The target is a lipoprotein SmpA/OmlA domain-containing protein from unclassified Candidatus Omnitrophota.

Target sequence, possibly one domain of the protein: MIPLRRKCLLVAAAALFLSGCAKLQHLDQLLTLKDLSEEQERLHQHVKKQDDRFKALLGAVEDKTIGRYADERKILKNFGEPVYREEMAQGNQKFNRWTYRYTTRFFDSPKVYLYLDSSGHLLRWELIGGEHGTIQ

Starting minibinder sequence: SFSEILRELKEFAKSNDFNRNALIEKKEEIIEEIEEAISSSSSESSIEKLVKILQKIYKVIASSGDKVALVKFKYFLKDFLEELKKQ

The predicted pose of the binder on its target:
Amino acid sequence: MIPLRRKCLLVAAAALFLSGCAKLQHLDQLLTLKDLSEEQERLHQHVKKQDDRFKALLGAVEDKTIGRYADERKILKNFGEPVYREEMAQGNQKFNRWTYRYTTRFFDSPKVYLYLDSSGHLLRWELIGGEHGTIQ
Amino acid sequence: SFSEILRELKEFAKSNDFNRNALIEKKEEIIEEIEEAISSSSSESSIEKLVKILQKIYKVIASSGDKVALVKFKYFLKDFLEELKKQ
């Protein structure tokens, strides 16, 4: 008995990927054409500088020195704005989760979650996708 | 995996750089579409939904005038295409 048409499914999936990839490549080409100015080069450097601040945060987490930045003012001063903020609840306590990551690399890349209380004090943190994926 | 690709798209759509006042309702609509795509198991439907979602994100960012967000979207799209080729 031949297993469930996996070979035919793979061929169909490849065809769909090629068609979808072509459509996405046209969108990428449109964005590339808009990147033909000196202003665009300055914007790219700005984005890379944001990634440098994330590298600094990642280093502080890995070096276990992140606790020295114990409140939101120090975190924002040294590492900048998170890419995303989310209010969360656990039992009767409300806290905020700040997500930090590279803004130029998204897959197979590390993320840092910082957990802050409603007063802006750092409660704990998590490194996702780093060398060991450690939870503090 | 395809689910990881969709989750990264959701995170990009949630970012603060995408979150402008005039675009909040469009952001919520896009996030709902991504969440629906995540719950679907059809790979054919998922690819078509991905293209439509990316086109909507482009239109929202382009209409906002946020040039930094466009640069970040370009980096995301390039990385997204590379990840799709691995599938």
């Amino acid at each position: 008995m031949i297993p469930l048409r996996r070979k035919c499914l793979l061929v169909a999936a490849a065809a769909l990927f090629l068609s979808g990839c072509a459509k996405l490549q046209h969108l990428d080409q449109l964005l590339t054409l808009k990147d033909l100015s000196e202003e665009q080069e300055r914007l790219h450097q700005h984005v890379k500088k944001q990634d440098d601040r994330f590298k600094a945060l990642l280093g502080a987490v890995e070096d276990k020195t992140i606790g020295r930045y114990a409140d939101e003012r120090k975190i924002l001063k040294n590492f900048g704005e998170p890419v995303y903020r989310e209010e969360m609840a656990q039992g009767n306590q409300k806290f905020n989760r700040w997500t930090y990551r590279y803004t130029t690399r998204f897959f197979d890349s590390p993320k840092v979650y910082l957990y802050l209380d409603s007063s802006g004090h750092l409660l704990r943190w998590e490194l996702i996708g780093g060398e060991h994926g450690t939870i503090q | 995996s395809f689910s990881e690709i969709l989750r990264e798209l959701k995170e990009f759509a949630k970012s603060n750089d995408f979150n402008r006042n005039a675009l909040i309702e469009k952001k919520e609509e896009i996030i709902e579409e991504i969440e629906e795509a995540i719950s679907s198991s059809s790979s054919e439907s998922s690819i078509e939904k991905l293209v439509k979602i990316l086109q909507k994100i482009y239109k929202v960012i382009a209409s906002s005038g946020d040039k930094v967000a466009l640069v970040k979207f370009k980096y995301f799209l390039k990385d997204f295409l590379e990840e799709l080729k691995k599938q």

All structures and outcomes here come from computational prediction, and none is confirmed by experiment.

The first step makes three replacements in the binder: E to K at position 4, I to V at 34 and S to D at 45. E4, on helix 1, sits near the like-charged target D108, while the other two make no lasting contact. Predicted binding is improved, and this design becomes the incumbent, the best so far and the base for further replacements. K4 forms a salt bridge with D108 and rests against target F107. Relief of charge repulsion is a plausible reason, though V34 and D45 could contribute indirectly.

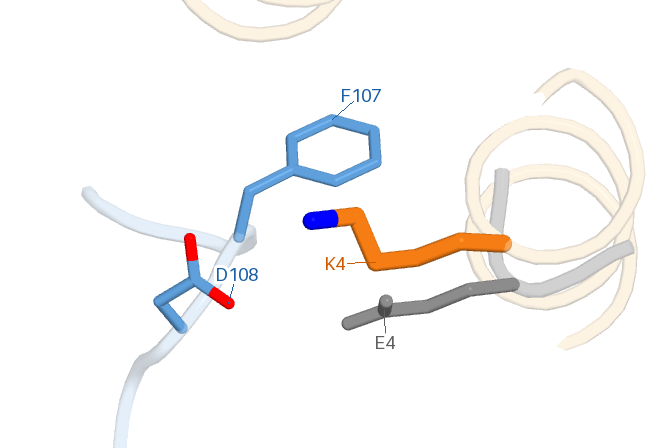
E to K at position 4 beside target F107 and D108, with the old side chain gray, the new one orange and target residues blue. Dashes in these pictures mark polar contacts in a single prediction; the text follows the consensus of the predictions, so the two can differ.

The next step changes K to S at position 72 and F to Y at 76, both on helix 4. K72 lies against target V47 and T103 and hydrogen-bonds to Q50; F76 contacts target F106. The result is a large predicted loss, and the incumbent stays. The binder repositions, with Y76 meeting target F106 and F107 and S72 only grazing T103 and F106. Serine probably lacks the reach to provide lysine's packing and hydrogen bond.

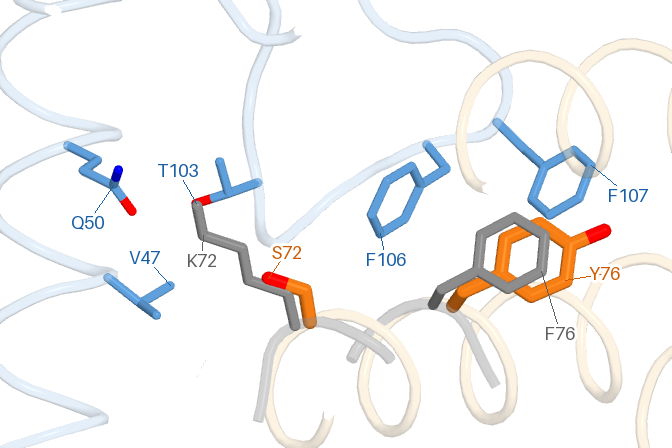
K to S at position 72 and F to Y at 76, with target V47, Q50, T103, F106 and F107.

K to Y at position 14 comes with V to M at 68. K14, on helix 1, brushes target Y84, and V68, on helix 4, contacts target H46. Predicted binding is greatly reduced, so neither is kept. Y14 leans on Y84 and M68 spreads over target L43, H46 and V47, but the binder moves and its V71 loses target H44 and V47. The bulkier side chains may displace packing that already fits.

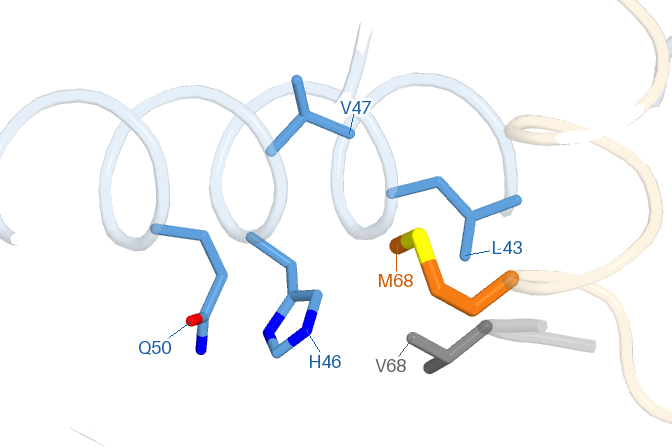
V to M at position 68, with target L43, H46, V47 and Q50.

Next come S to M at position 15 and L to F at 77. S15, on helix 1, skims target V83 and Y84, while L77, on helix 4, touches target L31. The pair gives a predicted gain and joins the incumbent. M15 makes only light contacts, but F77 covers target L24, L27, D28 and L31. A broad nonpolar ring likely suits this leucine-rich helical face, although its effect cannot be separated from that of M15.

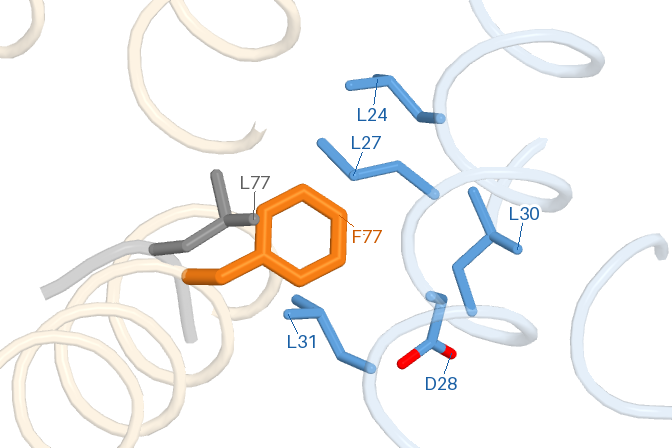
L to F at position 77, with target L24, L27, D28, L30 and L31.

This step replaces E to V at position 48, Y to F at 58 and L to P at 84. On helix 3, E48 pairs with target K23, and Y58 covers target L27, L30 and L31; L84, on helix 4, grazes target L24. Predicted binding is reduced, and the incumbent stands. V48 loses contact and the binder settles elsewhere, with F58 against target F17, C21 and L24 and P84 against L10. The missing salt bridge, the missing hydroxyl or proline's disruption of the helix could each be responsible.

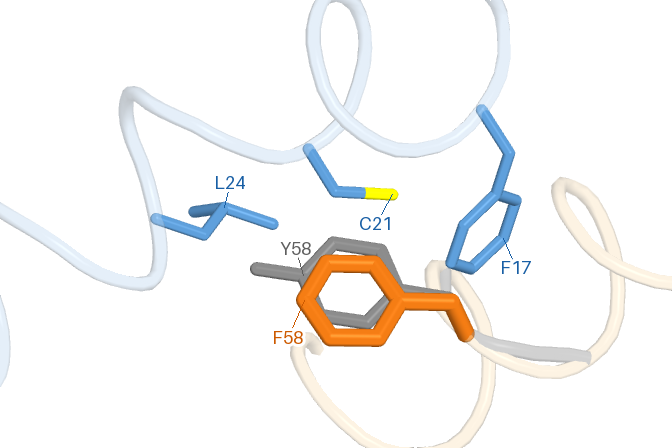
Y to F at position 58 near target F17, C21 and L24, with the old binder overlaid on the new placement.

Three replacements follow: F to R at position 2, K to L at 14 and F to D at 73. F2 has no stable contact, K14 touches target Y84 and pairs with E86, and F73, on helix 4, rests on target L27 and L31. A predicted loss rules the set out. In the altered complex, L14 retains Y84 without the salt bridge, while R2 and D73 engage nothing. Aspartate is probably a poor partner for the leucines, since burying a charge is costly.

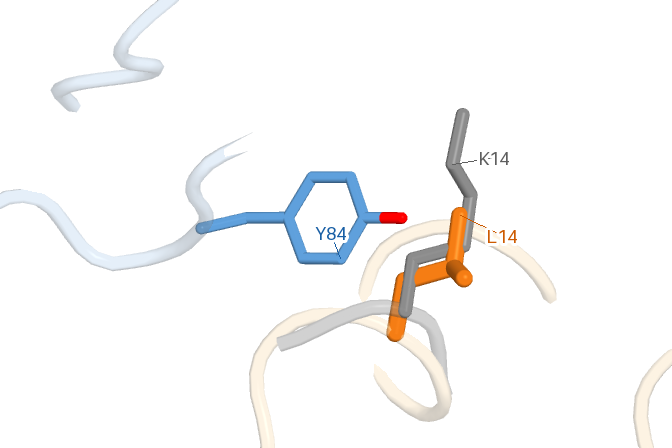
K to L at position 14 beside target Y84, with the old binder overlaid on the new placement.

K to E at position 4 and M to S at 15 restore two starting residues. K4 pairs with target D108, and M15 lightly touches target V83, Y84 and F106. Predicted binding is reduced, so K4 and M15 remain. E4 only brushes target F107, and S15 no longer reaches F106. This fits a penalty for negative charge near D108, a benefit from methionine's longer side chain, or both.

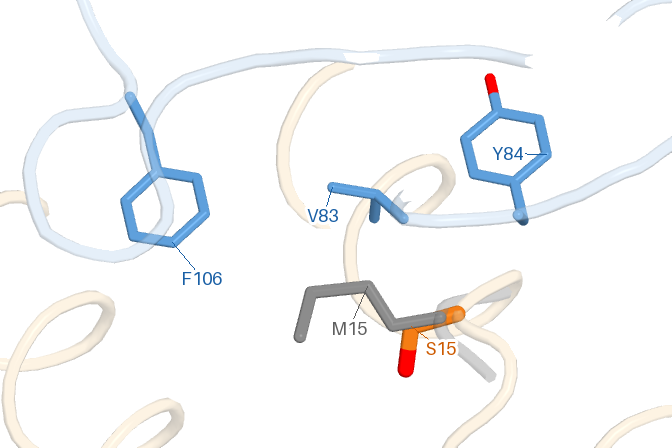
M to S at position 15, with target V83, Y84 and F106.

The next step combines K to S at position 14, Q to W at 55 and D to Y at 79. K14 contacts target Y84 and E86; Q55, on helix 3, grazes target K23; D79, on helix 4, touches target F107 and hydrogen-bonds to the F106 backbone. Predicted binding is essentially unchanged, and the incumbent is retained. W55 bonds to the K23 backbone and meets target H26, L27 and L30, while Y79 lies along target R105, F106 and F107. The added packing may offset the lost polar contacts of K14 and D79.

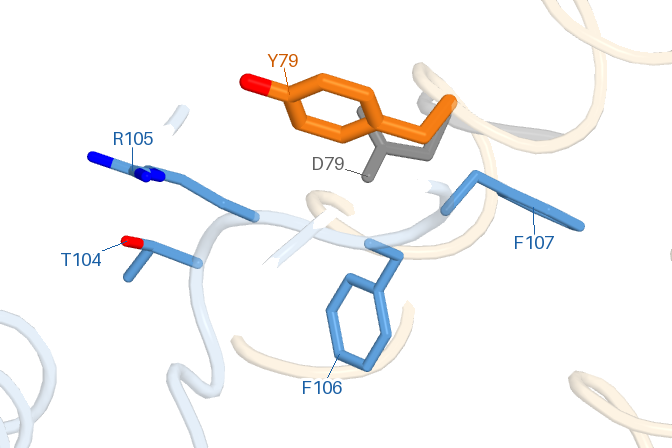
D to Y at position 79, with target T104, R105, F106 and F107.

F to M at position 12 is paired with L to A at 70. F12, on helix 1, sits against target F106, and L70, on helix 4, skims target L31 and K34. The step brings a predicted loss and is dropped. Neither new residue keeps a stable contact. Losing the aromatic pairing with F106 seems the likelier cause, though alanine also removes nonpolar surface.

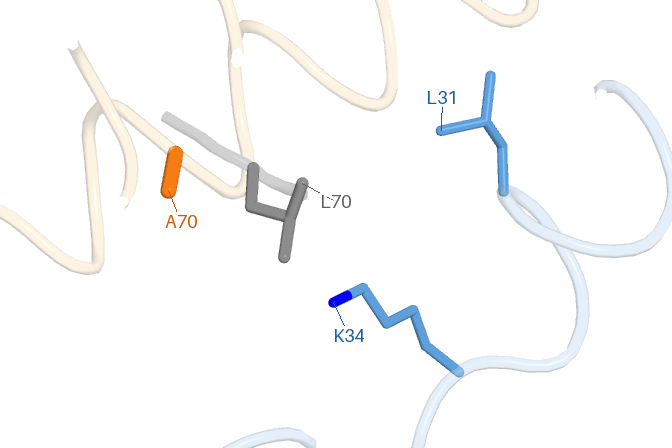
L to A at position 70, with target L31 and K34.

The replacements here are I to Y at position 5 and F to E at 73. I5, on helix 1, contacts target F107, and F73 contacts target L27 and L31. Predicted binding is reduced, leaving the incumbent in place. The binder changes position; Y5 still meets F107, but E73 has no partner. As with aspartate, an acid at 73 appears unable to replace a ring against leucines.

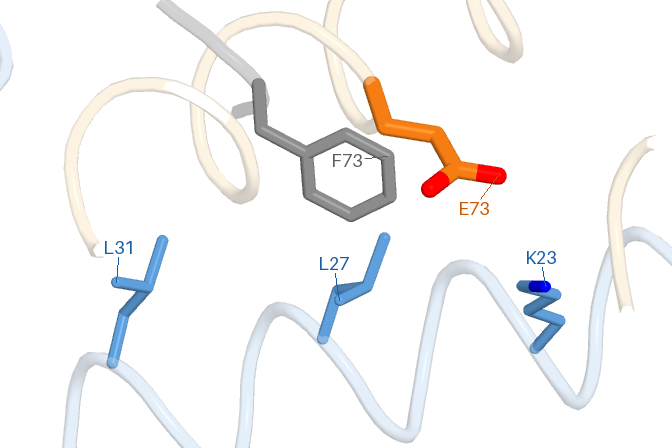
F to E at position 73, with target K23, L27 and L31.

Next are V to L at position 51, Y to A at 58 and F to H at 80. V51, on helix 3, fits against target G20, K23 and L24; Y58 covers target L27, L30 and L31; F80, on helix 4, touches target L24. A large predicted loss follows, and all three are discarded. L51 keeps K23 and L24, A58 loses contact, and H80 meets target F107 instead of L24. Stripping two aromatic contacts from the leucine-rich face probably accounts for much of the loss.

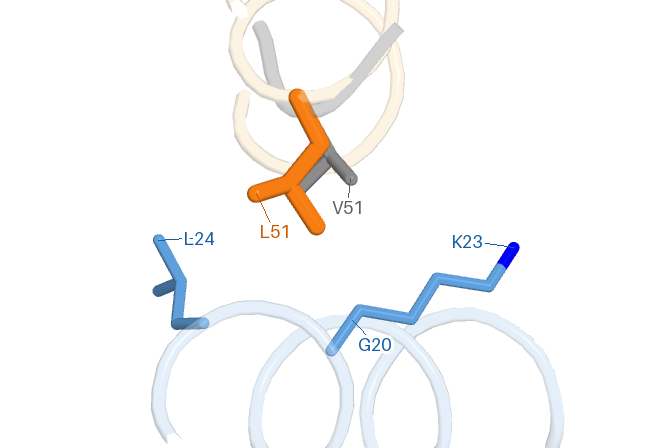
V to L at position 51, with target G20, K23 and L24.

This step makes K to T at position 14, K to E at 74 and F to Y at 80. K14 pairs with target E86, K74 on helix 4 pairs with target D35, and F80 contacts target L24. Predicted binding is reduced, and the incumbent holds. T14 touches only target Y84, E74 has no lasting contact, and Y80 merely grazes target F107. Repulsion between E74 and D35 is a reasonable suspect, alongside the other lost contacts.

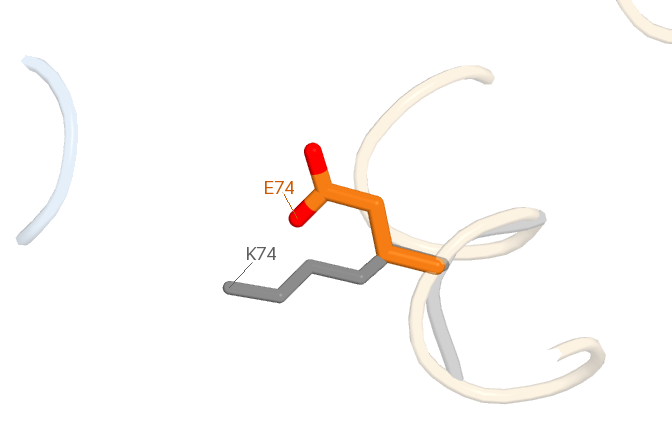
K to E at position 74, with the old binder overlaid on the new placement and no target residue near enough to draw.

I to K at position 5, N to A at 16 and Y to W at 58 come together. I5 touches target F107; N16, in a loop, contacts target V83 and Y84 and hydrogen-bonds to the P82 and V83 backbone; Y58 covers target L27, L30 and L31. Predicted binding is sharply reduced, so none carries forward. K5 keeps F107, A16 loses contact, and W58 reaches only L27. Tryptophan may fit the leucines less well than tyrosine despite its size, but the other replacements could share the cost.

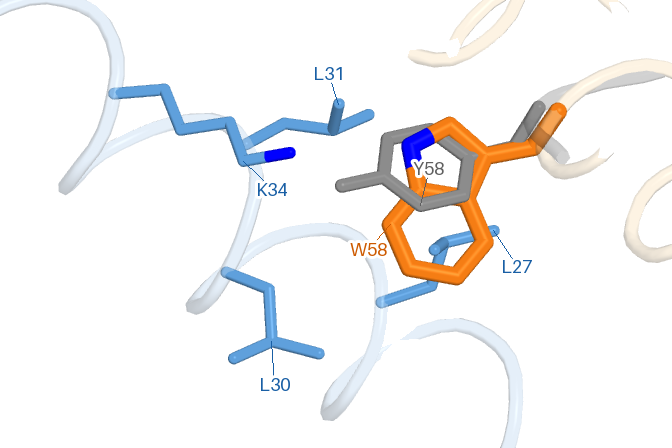
Y to W at position 58, with target L27, L30, L31 and K34.

The following step changes K to L at position 4 and K to R at 74. These lysines form salt bridges with target D108 and D35, respectively. Predicted binding is about the same, and the incumbent stays. R74 preserves the D35 bridge and adds target L31, while L4 only brushes target F107. Unless arginine masks a loss, avoiding an acid at position 4 may matter more than forming a salt bridge there.

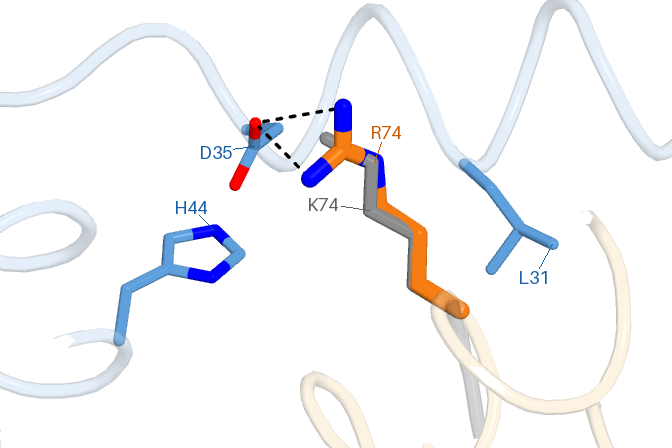
K to R at position 74, with target L31, D35 and H44.

E to Y at position 8 accompanies N to F at 16 and V to I at 51. E8, on helix 1, pairs with target R101 and touches F107; N16 bonds to the target backbone at P82 and V83; V51 meets target G20, K23 and L24. There is no clear change in predicted binding, and the set is not adopted. Y8 contacts target F106 and F107 and bonds to the D108 backbone, I51 keeps G20 and L24, and F16 disengages. Either the N16 bonds are dispensable or the new contacts compensate.

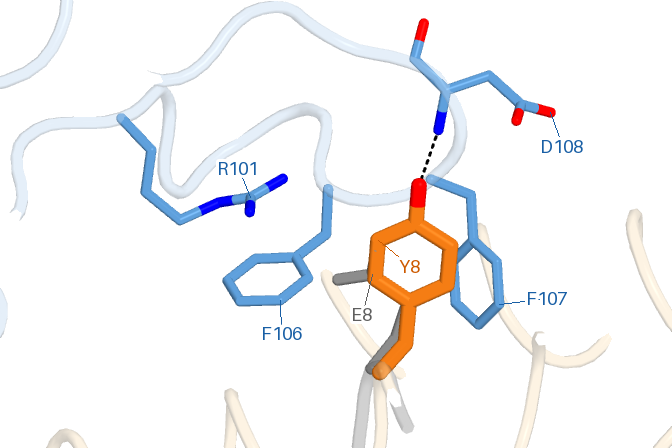
E to Y at position 8, with target R101, F106, F107 and D108.

Both replacements in this step lie on helix 4: Y to R at position 75 and K to R at 85. Y75 hydrogen-bonds to target H44 and nestles against H44, V47 and T104, whereas K85 has no stable contact. The predicted loss is large, and the incumbent is kept. The variant cannot be placed reliably on the target, so its contacts are unknown. The earlier contacts point to position 75, where a flexible, charged side chain replaces a well-seated ring.

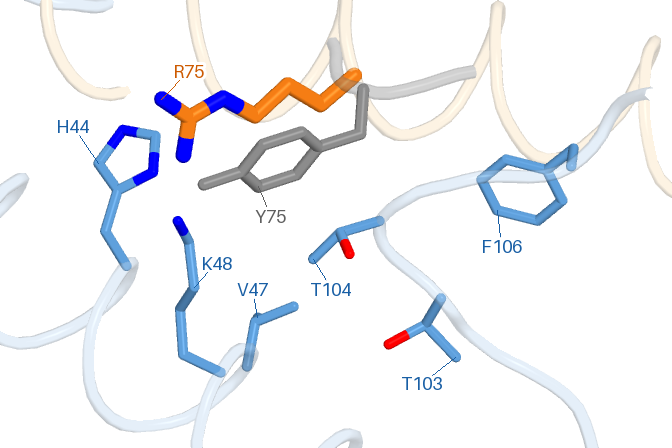
Y to R at position 75, overlaid on the earlier design's placement, with target H44, V47, K48, T103, T104 and F106.

Next come E to A at position 36 and L to K at 81. E36, on helix 2, makes no lasting contact, and L81, on helix 4, skims target D28. Predicted binding is improved, and this design becomes the incumbent. K81 forms a salt bridge with D28, while A36 stays clear of the target. The binder's M15 gains target V83 and T103 as its N16 lets go of P82 and V83. Giving the aspartate a positive partner is the likeliest explanation, though an indirect effect of A36 remains possible.

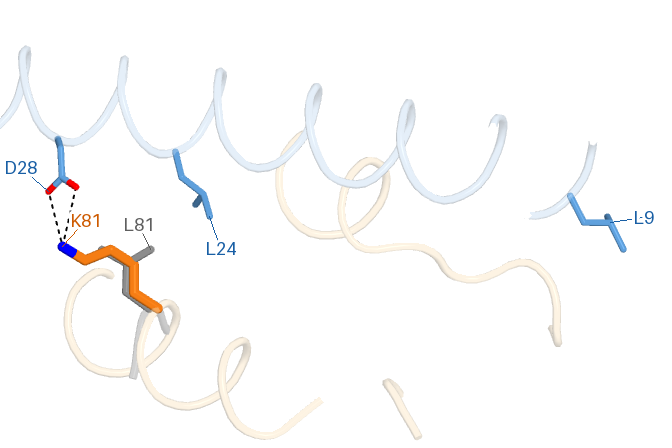
L to K at position 81, with target L9, L24 and D28.

K to H at position 74 is tried with D to E at 79. K74 pairs with target D35, and D79 touches target F107 and bonds to the F106 backbone. Predicted binding is effectively unchanged, so the incumbent remains. H74 hydrogen-bonds to D35, and E79 keeps the contacts of aspartate while adding target R105. Both replacements seem to preserve enough of the original polar interactions.

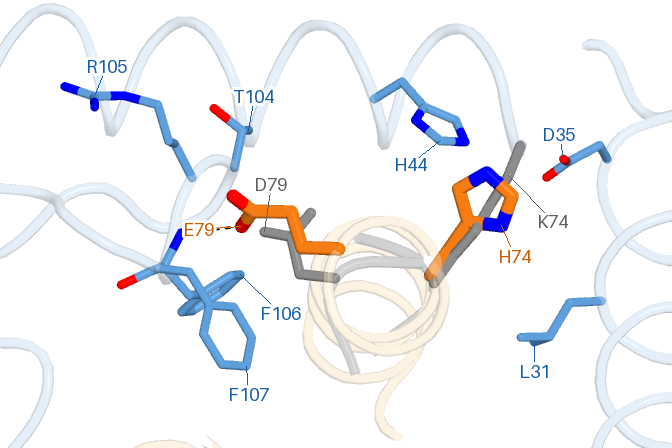
K to H at position 74 and D to E at 79, with target L31, D35, H44, T104, R105, F106 and F107.

Another step makes K to N at position 72 and E to L at 83. K72 contacts target V47, T103 and Q50, while E83, on helix 4, touches target F107 near the like-charged D108. Predicted binding is greatly reduced, and both are rejected. L83 keeps F107, but N72 only grazes target V47, T103 and F106 and loses the Q50 hydrogen bond. Together with the serine variant, this suggests that position 72 needs lysine's reach, though neither replacement is tested alone.

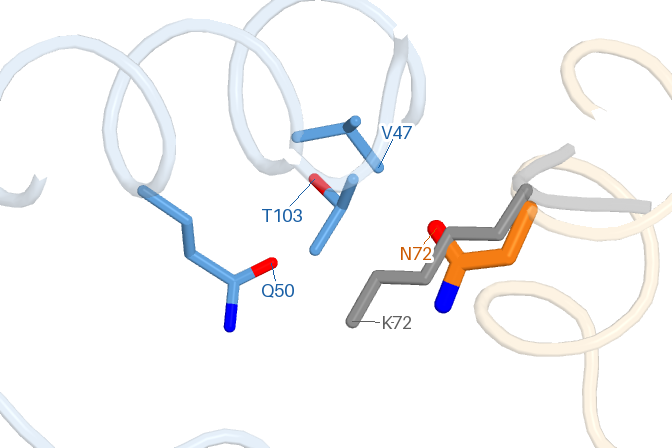
K to N at position 72, with target V47, Q50 and T103.

The best design overall carries E to K at position 4, S to M at 15, I to V at 34, E to A at 36, S to D at 45, L to F at 77 and L to K at 81. It shows a large predicted gain over the start, with a confidently modelled interface.

Final sequence: SFSKILRELKEFAKMNDFNRNALIEKKEEIIEEVEAAISSSSSEDSIEKLVKILQKIYKVIASSGDKVALVKFKYFFKDFKEELKKQ

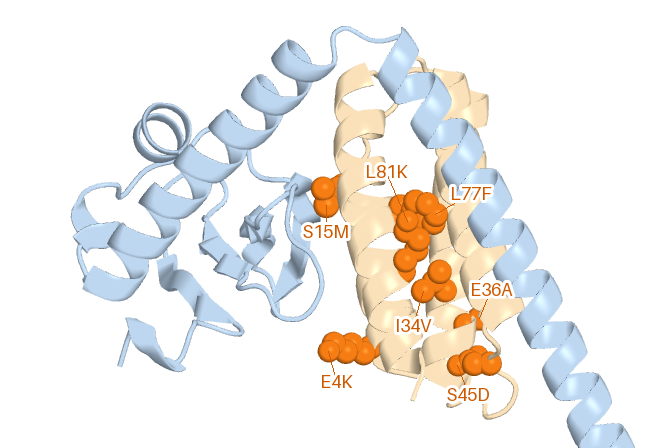
The final complex, with the target pale blue, the binder pale orange and side chains that differ from the start as orange spheres.

The predictions favor a binder that covers two nonpolar regions of this target, with the caution that every step changes several residues at once. Target L24, L27, L30 and L31 suit aromatic side chains from binder Y58, F73, F77 and F80. Around target F106 and F107, the favored binder residues are I5, F12, M15 and F76. Binder Y75 and K72 appear especially important, supplying both packing and hydrogen bonds along target H44, V47 and Q50.

The target's aspartates favor positive or compatible neighbors: lysine at binder position 81 for D28, lysine, arginine or histidine at 74 for D35, and lysine or leucine at 4 near D108. Binder positions 8, 55 and 79 appear more tolerant. The predictions argue against acids at 4, 73 and 74, short side chains at 72, and replacing the tyrosines at 58 and 75. Added bulk alone brings no dependable predicted gain.